Nanobody edits against the protein P30636

A tyrosine stands out on one strand of the target, UniProt P30636, and the starting nanobody gathers framework and CDR2 side chains around it. All structures and binding outcomes here are computed, not measured. Residues are numbered sequentially along each chain, without an antibody scheme.

Target: MSKKLKPFEILEDSCASVCIWLNGEPTAISNRAENLWNKAKYRVATDGAVNEILKRKSFVEWPHIICGDFDSINKQIDTKNAKVVHLPDQDYTDLSKSVQWCLEQKTLTSWEFENIVVLGGLNGRFDHTMSTLSSLIRFVDSQTPVIVLDSRNLVLAVPTGDSNLDVNLEMTTKMCGIIPIVQKETIVSSIGLKYEMENLALEFGKLISTSNEVTTSQVFLKSSSSLIFSIELENWVYKLDSL

Starting nanobody: EVQLVESGGGLVQPGRSLTLSCAASGFTFSSYYYGWYRQAPGKQRELVAAIYESGKLYADSVKGRFTISRDNAKNSIYLQMNSLRPEDTALYYCARYTEGEWTSSGFDYWGQGTQVTVSS

That tyrosine, Y195, meets binder L47, L57 and A59. Binder K56, Y58 and D60 pair backbone to backbone with target E198, E196 and K194. Binder K63 forms salt bridges with both glutamates, while Y33 and Y97 rest against target L207. Each candidate edits the template, the best binder so far, and its edits are dropped unless it takes over that role.

K56I+A59D+Y97V comes out behind in the prediction. In CDR2, I56 keeps the backbone bond to target E198, while D59 trades contact with Y195 for a salt bridge to K194. In CDR3, the smaller V97 no longer reaches target L207. Lost nonpolar contact may outweigh the new charge pairing.

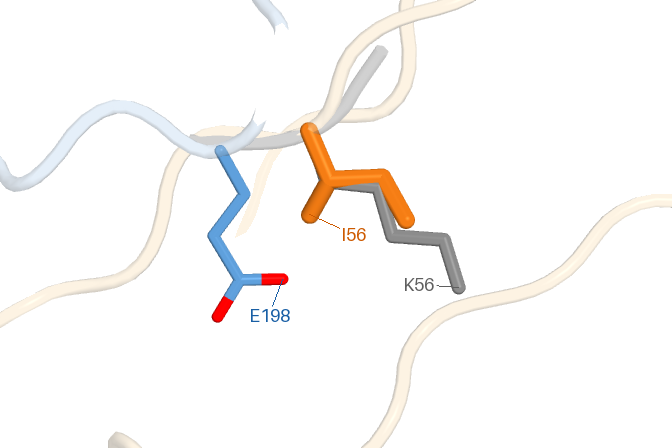
K56I beside target E198, with the old side chain gray, the new one orange and the target blue. Each close-up shows one of several predicted models, with close polar atoms joined by dashes; the text counts only contacts that most of the models share.

E101H+W102Y, in CDR3, is predicted to be neutral. Both original residues only graze the target. H101 stays peripheral, while Y102 settles against target Y195, L200, L207 and S209. Binder E53 also comes near target E185, a repulsion that may offset the gain.

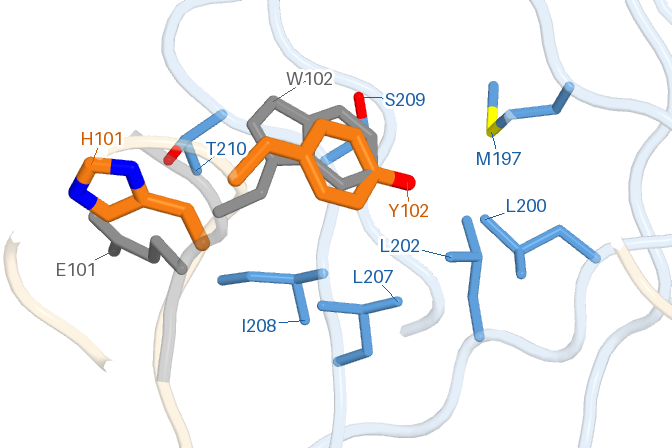
W102Y+E101H with target residues including L200, L207, I208 and S209.

K63R+E99S+E101S comes out level with the template in the prediction. Framework R63 holds the salt bridge to target E196 but loses E198. In CDR3, S99 brushes target K206 and S101 gains a hydrogen bond to T210, so gains and losses may cancel.

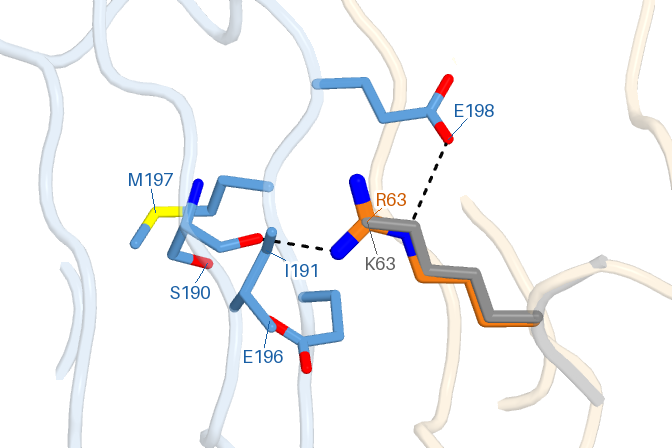
K63R near target I191, E196 and E198.

Y52T+E101S is predicted to be deleterious. CDR2 T52 finds target L200, where the tyrosine had no stable contact, and S101 again bonds to T210. Binder K63 loses its salt bridge to target E196, a possible cost, but the contacts at the edited positions do not explain the decline.

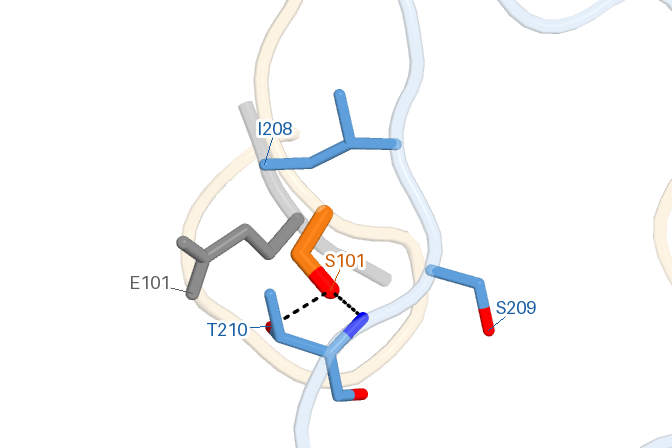
E101S beside target I208, S209 and T210.

Y34M+S54Q+E99S+E101S comes out far ahead in the prediction and becomes the template. Where E101 only skimmed target I208, S101 hydrogen-bonds to the backbones of I208 and T210 and to the T210 side chain. Its neighbors follow: G100 pairs with the target backbone at I208, and T103 meets Y195 and bonds to the T210 backbone. Small, uncharged serines plausibly let CDR3 lie closer. Yet both appeared in a neutral candidate, so the accompanying edits seem to matter, although CDR1 M34 makes no lasting contact and CDR2 Q54 only grazes target E198.

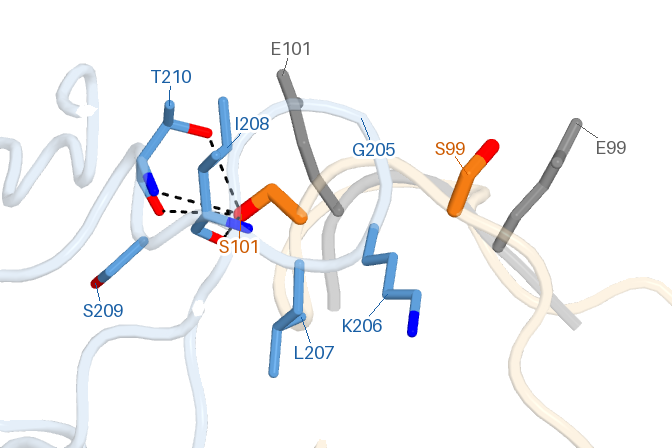
E101S+E99S along the target stretch from G205 to T210.

For K63R+T103V+S104D, the predicted effect is neutral. R63 preserves the salt bridge to target E196. In CDR3, V103 stays against target Y195 and S211 but lacks the hydroxyl to bond with T210. Position 104, previously unengaged, now hydrogen-bonds to T210 and S211.

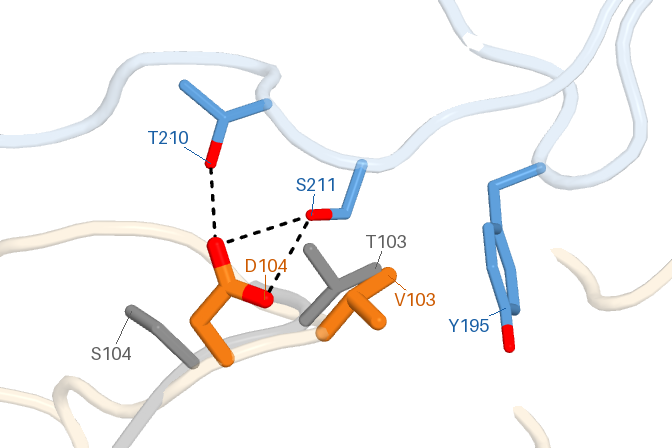
T103V+S104D with target Y195, T210 and S211.

Q54K+S101I falls behind in the prediction. K54, like the glutamine, hardly reaches target E198. Isoleucine gives up the serine's hydrogen bonds to target I208 and T210. That may be costly in this template's arrangement of CDR3, even though binder W102 picks up a bond to the I208 backbone.

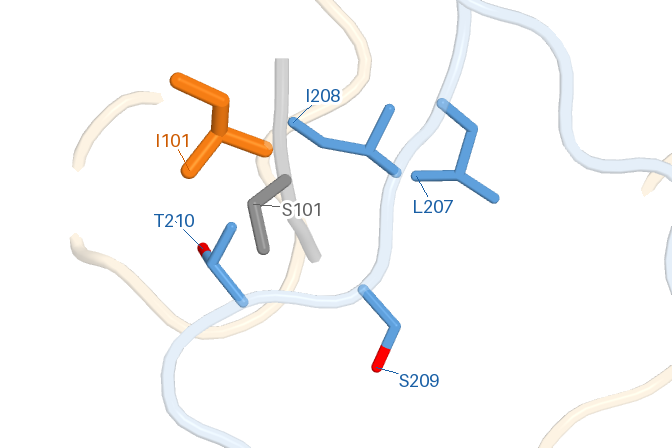
S101I beside target L207, I208, S209 and T210.

K63R+S104D is predicted to be probably deleterious. R63 forms salt bridges with target E196 and E198, and D104 bonds to T210, while binder L57 loses M197. The neutral K63R+T103V+S104D shares that loss, so the contacts explain little. The two candidates differ only by T103V, which tentatively favors valine.

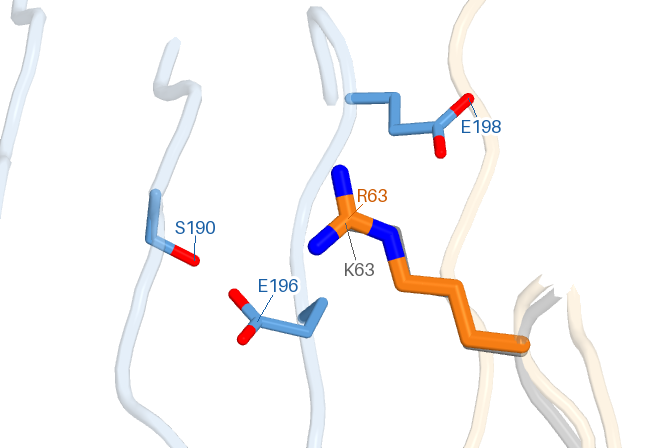
K63R with target S190, E196 and E198.

M34Y+A59V+T103V is predicted to be beneficial and is carried forward as the template. The restored Y34 makes no stable contact. V59 keeps the alanine's contact with target Y195 and extends to K194, while V103 remains against Y195 and S211 without the threonine's hydrogen bond. More nonpolar surface around the target tyrosine is a plausible reason for the gain.

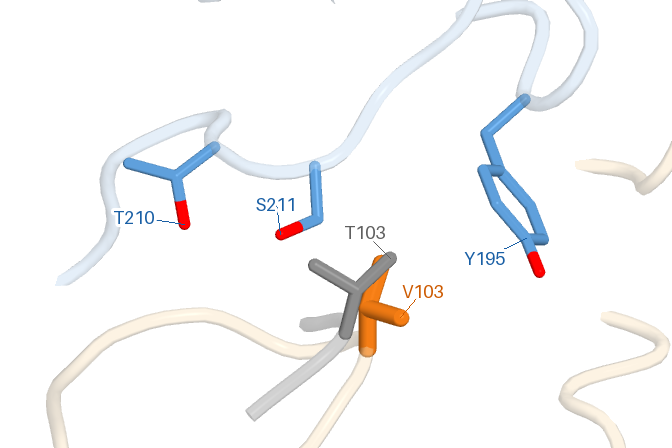
T103V beside target Y195, T210 and S211.

G55I alone comes out far behind in the prediction. The CDR2 glycine lies just within reach of target E198, N199 and L200, and with isoleucine the binder can no longer be placed reliably. The loop probably needs either the small size of glycine or its unusual backbone freedom.

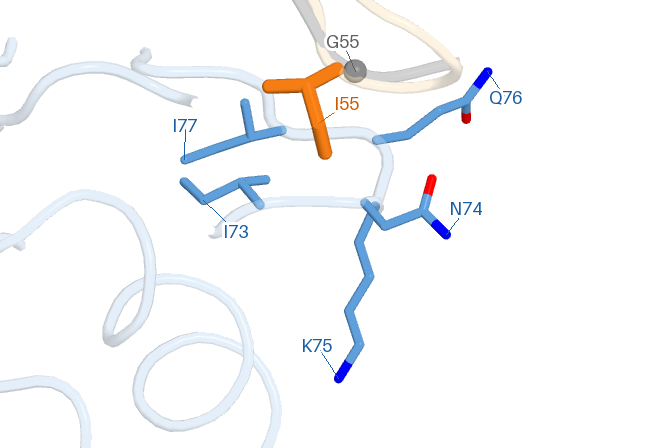
G55I with the old binder overlaid on the new pose, near target residues I73 to I77.

S99K, also alone, is predicted to be deleterious. The serine lightly touches target G205 and K206, whereas the lysine finds no steady partner and the binder shifts. Binder Y33 loses target A201 and L207, Y52 moves from A201 to L200 and L207, and Q54 reaches I187. In this template, a long cationic side chain may sit poorly near target K206.

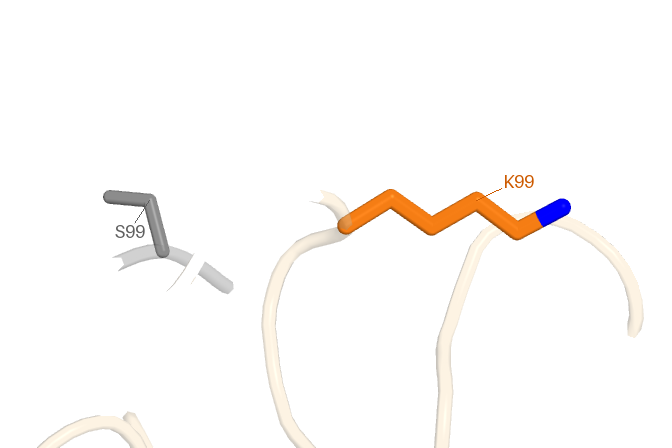
S99K with the old binder overlaid on the new pose and no target residue close enough to draw.

Q54K+T98P leaves the prediction about unchanged. K54 engages more than the glutamine did, with a salt bridge to target E185 and a backbone bond to A201. CDR3 position 98 stays out of the interface. Binder Y33 again loses target A201 and L207 as Y52 moves over, suggesting an even exchange of contacts.

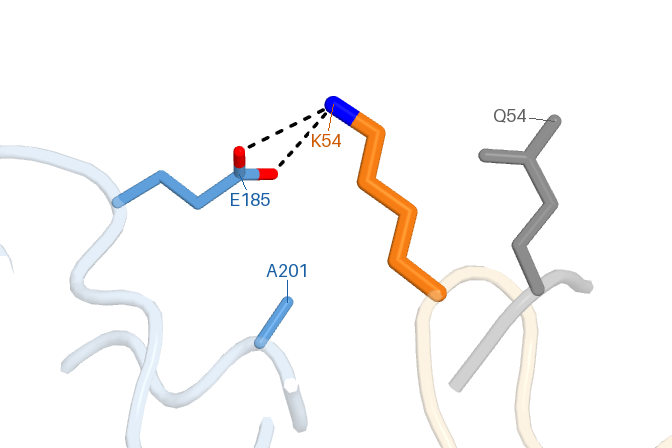
Q54K near target E185 and A201, with the old binder overlaid on the new pose.

K63R+S101I comes out ahead in the prediction and takes over as the template. R63 keeps the salt bridge to target E196 and adds contact with I191. I101 loses the serine's bonds to target T210 and only skims K206 and L207. Binder Y52 moves onto target L200 and L207, Q54 reaches I187, and Y33 lets go of A201 and L207. Neither edit belonged to an improved candidate earlier, so the benefit seems to depend on their pairing or on the surrounding sequence.

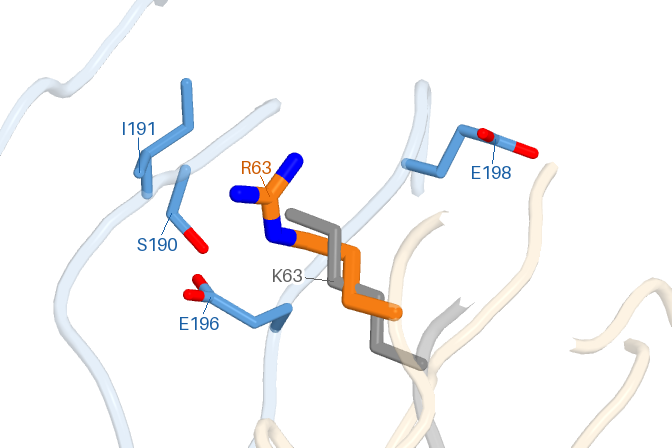
K63R among target S190, I191, E196 and E198.

Q54K+S99K+I101S is predicted to be neutral. K54 retains the backbone bond to target A201 and swaps contacts with I187 and N199 for a salt bridge to E185. S101 does not recover its earlier hydrogen bonds. Position 99 is now disengaged with either side chain, which may be why lysine is tolerated here.

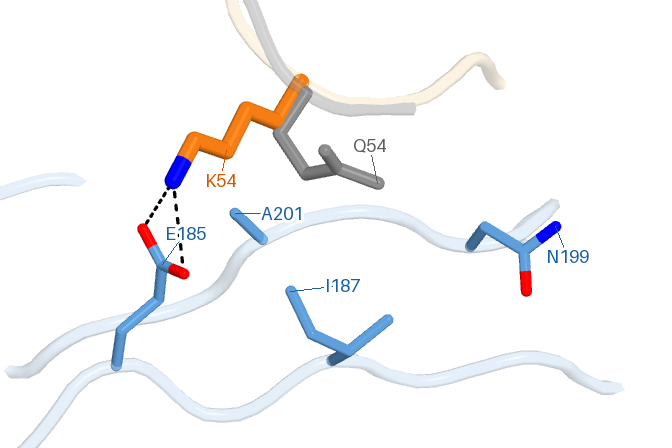
Q54K with target E185, I187, N199 and A201.

G55M+Y58R+G100S is predicted to be strongly deleterious. In the template, G55 lies close to target E198 through L200, Y58 pairs with the E196 backbone, and G100 brushes K206 and L207. The candidate has no reliable placement from which to read new contacts. Losing G55 is a likely cause, given G55I, but the other edits may contribute.

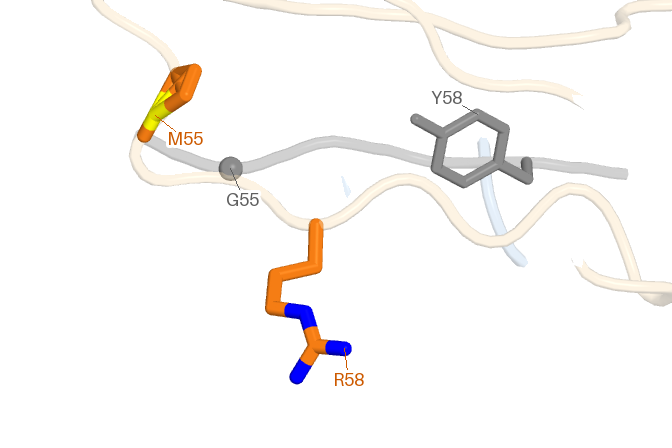
Y58R+G55M with the old binder overlaid on the new pose and no target residue near enough to show.

The best design carries S54Q+A59V+K63R+E99S+E101I+T103V. It comes out far ahead of the start in the prediction, with a confidently modelled interface.

Final nanobody: EVQLVESGGGLVQPGRSLTLSCAASGFTFSSYYYGWYRQAPGKQRELVAAIYEQGKLYVDSVRGRFTISRDNAKNSIYLQMNSLRPEDTALYYCARYTSGIWVSSGFDYWGQGTQVTVSS

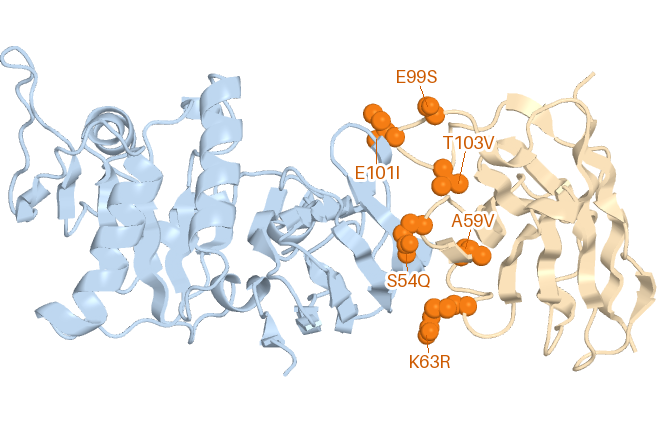
The final complex, with the target pale blue, the binder pale orange and side chains that differ from the start as orange spheres.

The predictions favor a binder that pairs its backbone with the target's, through binder positions 54, 56, 58 and 60 against target A201, E198, E196 and K194. Around that pairing they favor nonpolar and aromatic cover: binder L47, L57 and W102 on target Y195, Y52 on L200 and L207, and W102 along L207 to S209. Valines at binder 59 and 103 fit this pattern, though they arrived together and neither is among the main final contacts.

Binder position 63 suits a long positive side chain facing target E196, with arginine favored only in context. Position 54 accepts glutamine or lysine, and the choice between serine and isoleucine at 101 depends on the rest of the design. The predictions disfavor lysine at binder 99 when that position lies near target K206, and an added salt bridge is no assurance of a gain. Most clearly, they favor keeping glycine at binder 55 and avoiding bulk there.